The target is a response regulator receiver protein from Spirochaeta thermophila.

Target sequence: MRVLVVEDEFLSREKLSAFFSRYGAVDSAPSGQKARVLFERAIEEGLPYDCISVDLHLPDEDGLSLLASFIRREQEIGGGWFSKKLVISGDTQRNVVESAVRTGCDAYIAKPIRFKVLEERMRLIFR

Starting binder: DDEEEIQAIVDKVFKAYEDDFKKDPSDAEIAREVILKILKYYVKNGGKIEDAEDLAKKIVKKLKNQ

Structure prediction before any mutation:
């Protein structure tokens, strides 16, 4: 499994990277711009990400806009390949969660991160 | 030697926060890996091992809020 972690805060990025390393190879990005570079590079390498974890609040763009662009790009490539999309955020307002679901995320995880919850979500989305 | 001392520091700090981590063993395991990684880089890059315990405590406090 290949995982992309998009998170601007250093310790949060390190925690998520350590967690996802149990599932496979992990790349991390501190911004939407770097995430886009890594996403396209993985496609060019023929080893696209299986899972993408995105914080909604990035320094340079809205995390849902980033996810939407990845979904659109995967649709454009075709071939039926789609990565699983996790949103991780401190925002728990119902309208924000509903927007993430409408965008196409496969799971929404509230901060502070409870890794037993994240483990269960991974089990459900990769069954 | 340094690796053994770093490991002992991590063990000591996690013992001090034992009650917090008993609720979430997966969280404790992740936090331990992150702190160990950071302390190894700190010492490798000229950080004093006698200051590493205070650094570890600060990281634990920050990780609890993440």
């Amino acid at each position: 499994m290949r995982v992309l972690v998009v998170e601007d805060e250093f310790l949060s990025r390190e925690k998520l990277s350590a967690f996802f390393s149990r599932y496979g190879a992990v790349d991390s990005a501190p911004s939407g711009q770097k995430a886009r570079v890594l996403f396209e590079r993985a496609i060019e390498e023929g080893l696209p990400y299986d899972c993408i974890s995105v914080d909604l609040h990035l320094p340079d763009e809205d995390g849902l806009s980033l996810l939407a662009s990845f979904i659109r790009r995967e649709q454009e490539i075709g071939g039926g390949w789609f990565s699983k999309k996790l949103v991780i955020s401190g925002d728990t307002q119902r309208n924000v969660v509903e927007s993430a679901v409408r965008t196409g995320c496969d799971a929404y995880i509230a901060k502070p991160i409870r890794f037993k919850v994240l483990e269960e979500r991974m089990r459900l989305i990769f069954r | 030697d340094d690796e053994e001392e770093i490991q002992a520091i991590v063990d000591k700090v996690f013992k001090a926060y034992e009650d917090d981590f008993k609720k979430d063993p997966s969280d404790a395991e992740i936090a331990r890996e992150v702190i160990l990684k950071i302390l190894k880089y700190y010492v490798k890059n000229g950080g004093k091992i006698e200051d590493a315990e205070d650094l570890a405590k600060k990281i634990v406090k920050k990780l609890k809020n993440q």

All structures here are models, and every effect on binding is computed rather than measured.

Problem: The starting binder is the baseline. What does the mutation D27Y, in its second helix, do?

Solution: It is predicted to diminish binding. Binder D27 packs against target F115 and hydrogen-bonds to its backbone, whereas the tyrosine design cannot be placed reliably. The ring may be too bulky for that close approach.

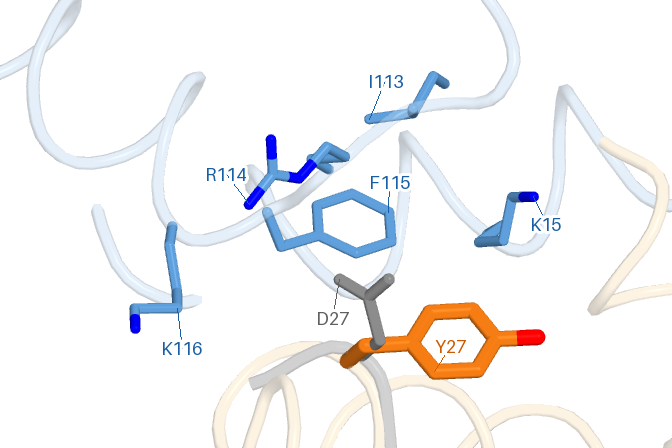
D27Y near target R114 and F115, with the old side chain gray, the new one orange and target residues blue. Each close-up shows one of several predicted models, with close polar atoms joined by dashes; the text goes by what most predictions agree on, which may be fewer bonds.

Problem: How does I30L, in the same helix, compare?

Solution: It is superior by the score and becomes the baseline. Leucine keeps isoleucine's packing against target K15, A18 and F19 but loses F115. Binder D27 gains contact with target R114, while binder S26 and E29 lose polar links to target E119 and R22. Leucine branches farther from the backbone, which may fit this patch better.

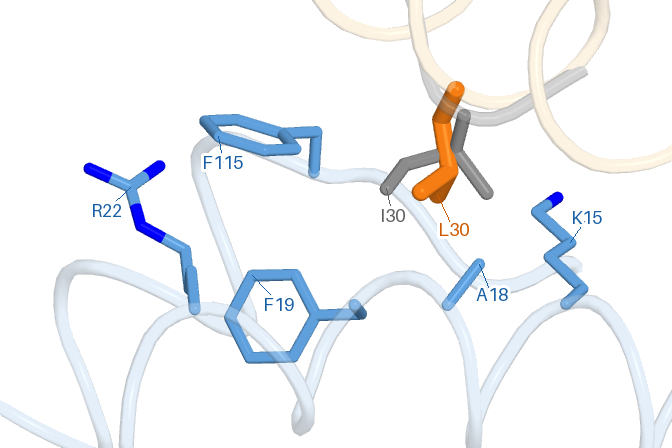
I30L beside target K15, A18, F19 and F115.

Problem: What if L30I is combined with Q66W at the binder's C-terminus?

Solution: The design is far inferior by the score, and no dependable complex emerges. Binder Q66 hydrogen-bonds to target S12 and, backbone to backbone, to I113. Since the starting binder docks with I30, tryptophan probably causes the lost placement, perhaps by crowding this polar site.

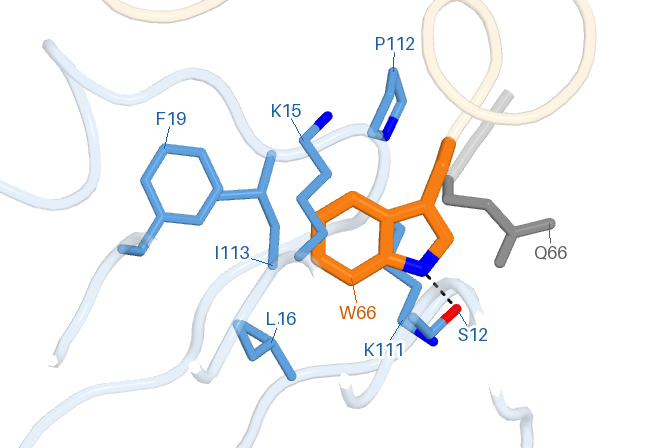
Q66W near target S12, P112 and I113.

Problem: What does L30F do?

Solution: It is predicted to diminish binding sharply. Leucine's fit against target K15, A18 and F19 gives way to an uncertain binding mode. Phenylalanine is also hydrophobic, but its rigid ring may need too much room.

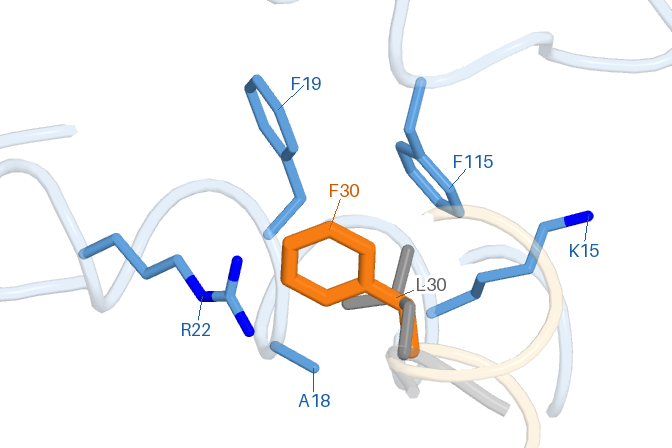
L30F beside target K15, A18 and F19.

Problem: How does S26G, in the second helix, fare?

Solution: This design is predicted to bind more tightly and becomes the baseline. Serine rests against target F115, which glycine only grazes, but the backbone of binder K23 now hydrogen-bonds to target K116, and binder D24 to the K116 backbone. Removing the side chain may let the preceding loop settle closer.

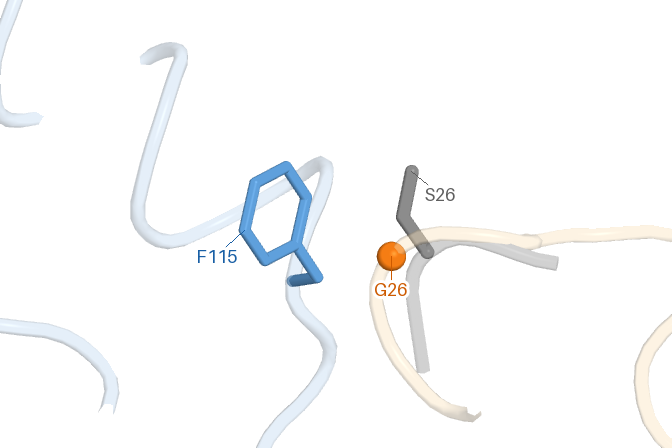
S26G beside target F115.

Problem: What follows from D27W?

Solution: The design is far inferior by the score. Aspartate packs against target R114 and hydrogen-bonds to the F115 backbone. Tryptophan yields no trustworthy arrangement, plausibly because it is large and lacks aspartate's hydrogen-bond acceptors.

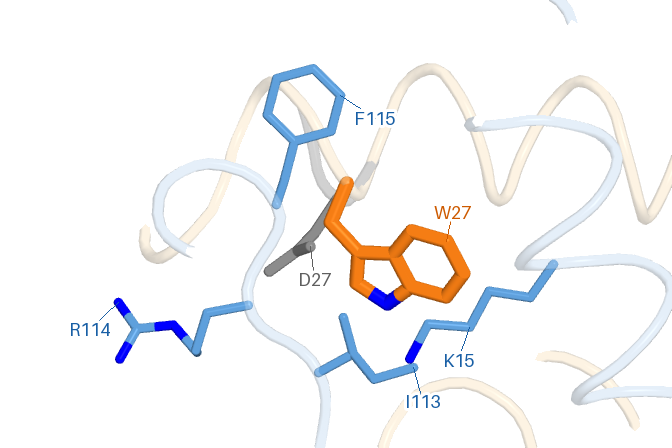
D27W near target K15, R114 and F115.

Problem: What does L63N, in the third helix, do?

Solution: Binding is predicted to be much weaker. Binder L63 lies against target L11 and K15, and with asparagine the docking becomes uncertain. A polar amide is probably a poor partner for a leucine and a lysine's hydrocarbon stem.

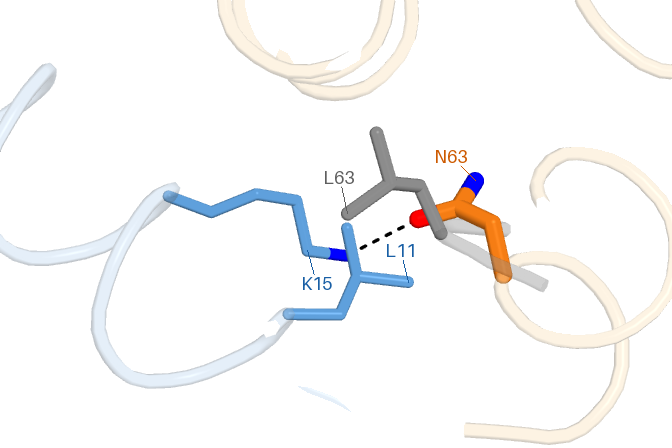
L63N beside target L11 and K15.

Problem: And L63P?

Solution: It is far inferior by the score, with no reliable complex. Proline lacks leucine's reach toward target L11 and K15 and, having no backbone NH, may also disrupt the helix.

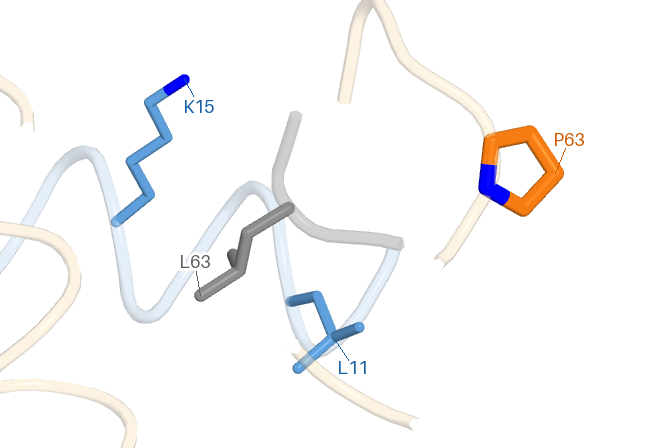
L63P laid onto the earlier design's pose, beside target L11 and K15.

Problem: How does D27Y fare now that the baseline carries L30 and G26?

Solution: It is predicted to diminish binding greatly. Aspartate's contacts with target R114 and the F115 backbone again give way to uncertain placement, so the nearby mutations do not seem to make room for a ring.

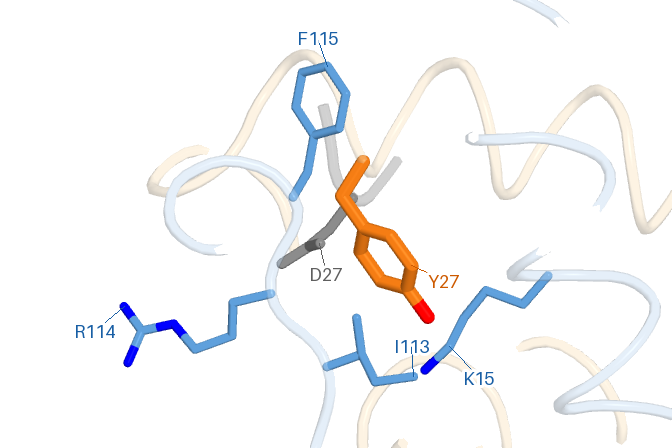
D27Y near target K15, R114 and F115.

Problem: What do A31N in the second helix and I59M in the third do together?

Solution: The pair is predicted to boost binding, and both enter the baseline. Alanine has no consistent target contact, whereas asparagine hydrogen-bonds to target K15. Flexible methionine packs against target L11, which isoleucine only brushes. Binder D27 also gains a salt bridge to target K15 and packing on F115, and binder Q66 a hydrogen bond to target E9. The credit cannot be divided between the mutations.

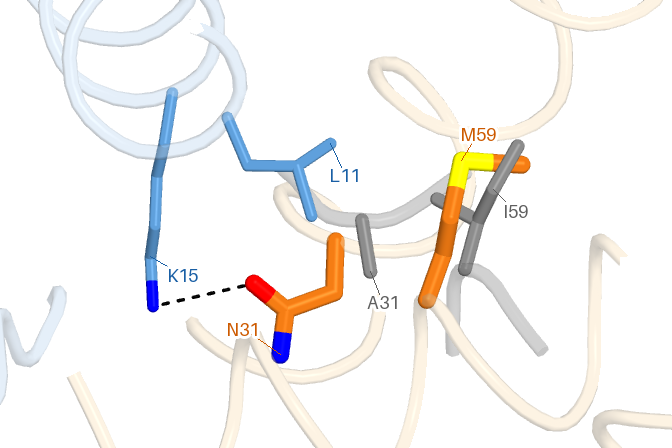
I59M and A31N beside target L11 and K15.

Problem: What is the effect of D27E?

Solution: The design is predicted to bind much more weakly. Aspartate pairs with target K15 while contacting R114 and F115, but the glutamate design has no well-defined position. The charge is unchanged, so length appears to matter.

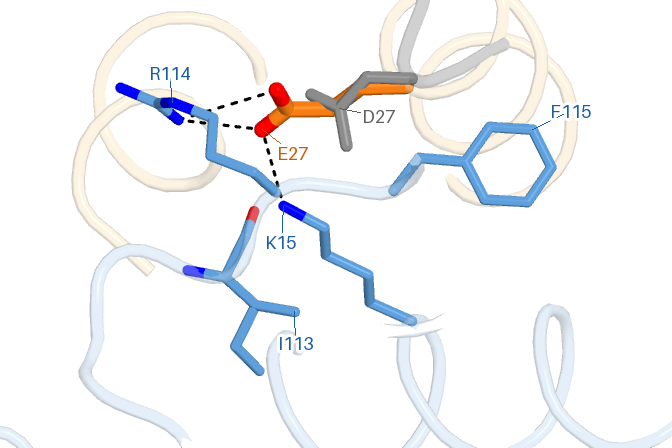
D27E near target K15, R114 and F115.

Problem: How does K64E, in the third helix, compare?

Solution: It is about level by the score, and the baseline stays. Lysine and glutamate both hydrogen-bond to target R114 through their own backbone, which may explain why reversing the charge matters little.

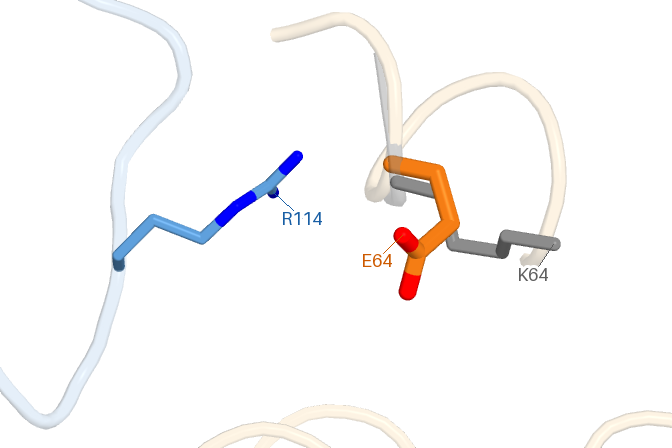
K64E beside target R114.

Problem: What about N31W together with K64D?

Solution: The design is far inferior by the score. Tryptophan trades the hydrogen bond to target K15 for packing on L11 and K15, and D64 loses the backbone link to target R114. Despite new polar contacts from binder D24 and D27, binder M59 and L63 lose their packing on the target. The ring may push the third helix away, though neither mutation is tested alone.

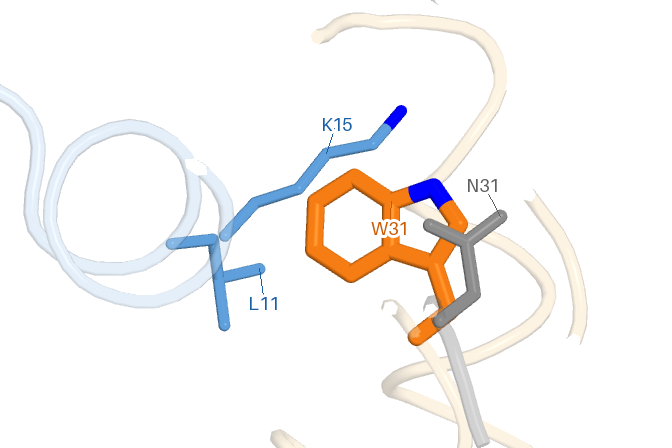
N31W beside target L11 and K15.

Problem: What does L30I do by itself?

Solution: It is predicted to diminish binding markedly. Both residues touch target K15 and A18, but isoleucine contacts F115 in place of F19. Since the two are isomers, side-chain shape is the likely cause.

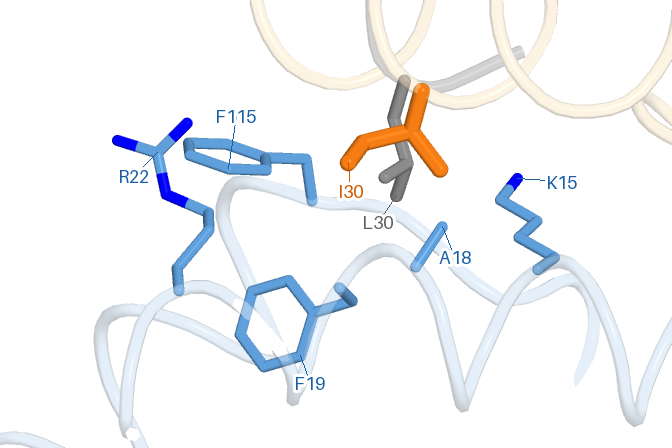
L30I beside target K15, A18, F19 and F115.

Problem: How does D24W, in the loop before the second helix, fare?

Solution: Predicted binding is essentially unchanged, so D24 stays. Aspartate packs on target K116 and bonds to its backbone, while tryptophan leans on R114. Binder P25 picks up target K116, and binder L30 target F115. Binder D27 switches its salt bridge from target K15 to R114 and loses F115 packing. Gains and losses may cancel.

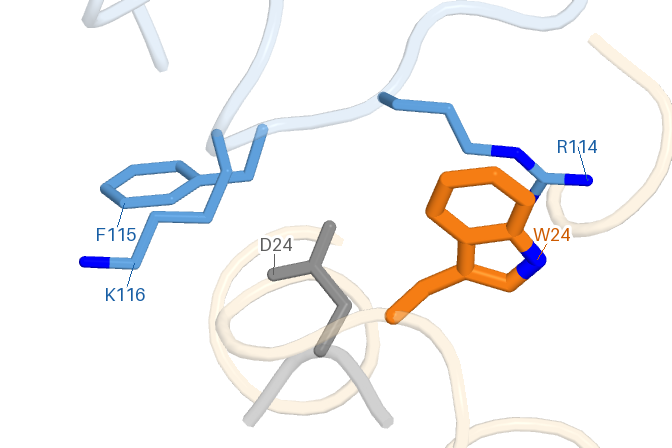
D24W near target R114, F115 and K116.

Problem: What does D27Q do?

Solution: It is far inferior by the score, and its placement is unreliable. Glutamine lacks the charge to pair with target K15 and, like glutamate, may be too long for the space beside R114 and F115.

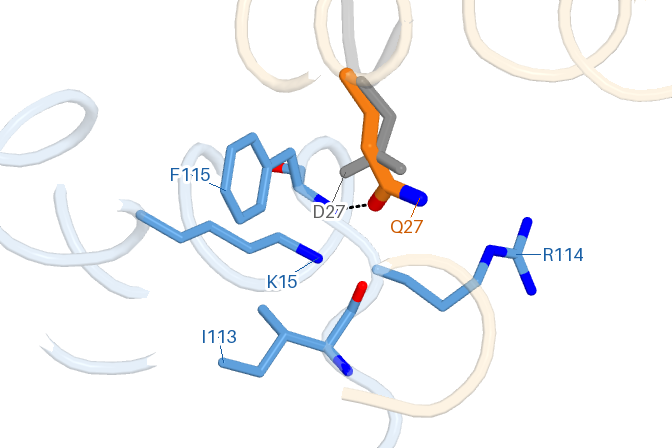
D27Q near target K15, R114 and F115.

Problem: What is the effect of N31S?

Solution: Binding is predicted to be far weaker. Serine still hydrogen-bonds to target K15, and binder D24, L30 and Q66 gain contacts. However, binder D27 loses target R114 and the F115 backbone bond, and binder E33 loses its salt bridge to target R22. The shorter side chain may keep its bond only by shifting the helix.

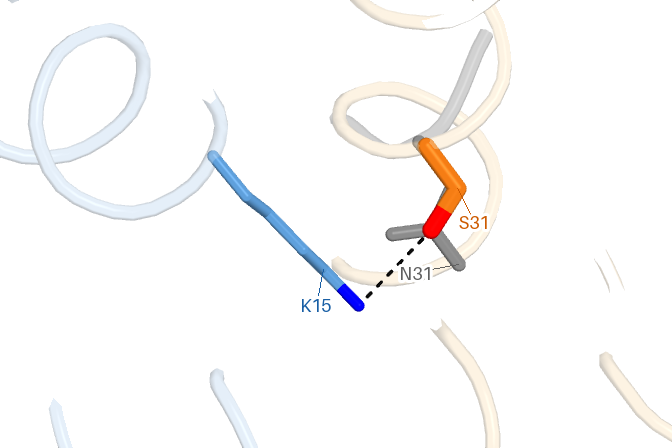
N31S beside target K15.

Problem: How does D24E compare?

Solution: It is predicted to diminish binding substantially. Glutamate gives up aspartate's hold on target K116 and only skims R114. Binder Q66 gains a bond to the target S12 backbone, but binder K64 loses its link to target R114. Unlike tryptophan, glutamate seems to offer little packing in exchange.

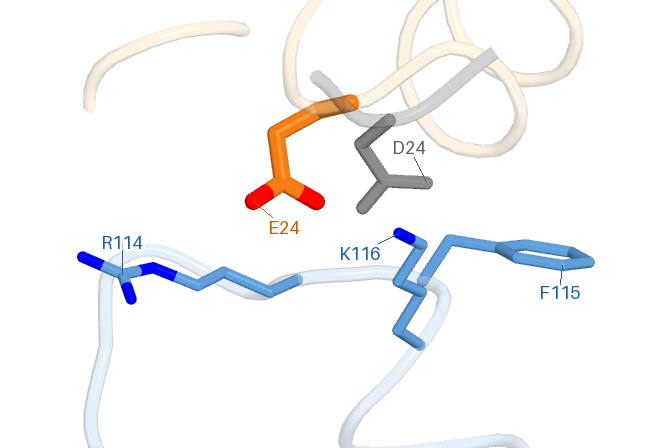
D24E near target R114, F115 and K116.

Problem: What does K23D, in the same loop, do?

Solution: It is superior by the score and becomes the baseline. Lysine's backbone hydrogen bond to target K116 dwindles to a faint touch, while binder L30 adds packing on target F115. These contacts do not clearly explain the gain, but an acid may suit the positive region around target R114 and K116.

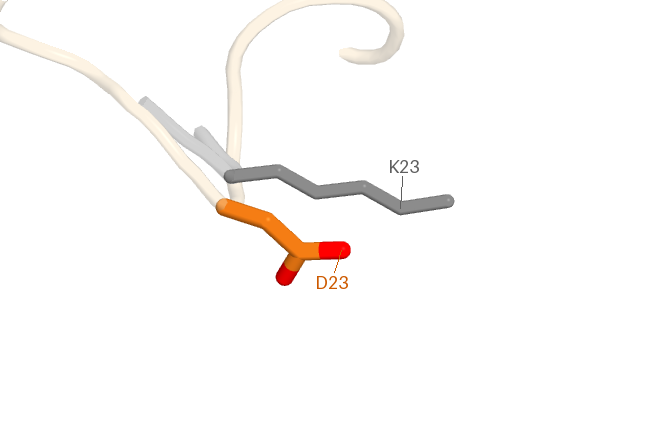
K23D, with no target residue close enough to be drawn.

The best design carries K23D, S26G, I30L, A31N and I59M. It is far superior to the start by the score, and its interface is modeled with confidence.

Final binder: DDEEEIQAIVDKVFKAYEDDFKDDPGDAELNREVILKILKYYVKNGGKIEDAEDLAKKMVKKLKNQ

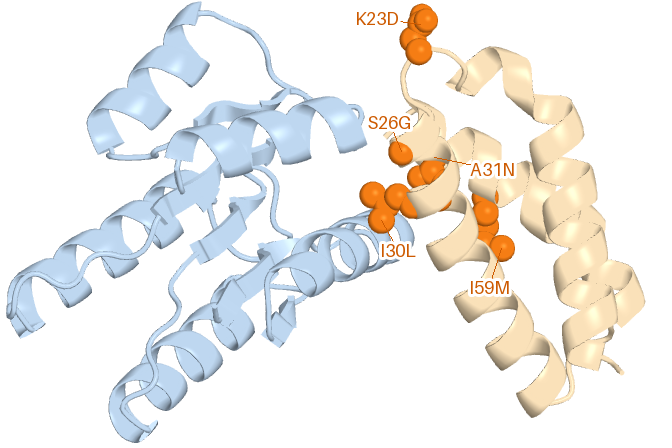
The final complex, with the target pale blue, the binder pale orange and side chains that differ from the start as orange spheres.

The predictions favor a closely fitted cluster around target K15. At binder position 27 that means aspartate, short and charged, which also reaches target R114 and F115. Position 30 favors leucine against target K15, A18, F19 and F115, and position 31 favors asparagine over serine for its hydrogen bond to K15. Nonpolar L63, supported by M59, covers target L11.

Around this core, the model pairs binder E33 with target R22 and binder K37 with target E14, and packs binder V34 on target E14 and K15 and binder I38 on target F10, though these positions are not varied. Binder Q66 makes polar links to target E9, S12 and I113. Near target F115 and K116, the predictions favor glycine at binder position 26 and aspartate at 23, with aspartate or tryptophan at 24. Position 64 acts through its backbone and accepts lysine or glutamate.

The predictions argue against aromatic or longer side chains at 27, isoleucine or phenylalanine at 30, asparagine or proline at 63, glutamate at 24, and probably tryptophan at 31 and 66. At the center of this interface, keeping the charge or hydrophobicity appears insufficient unless the length and shape also fit.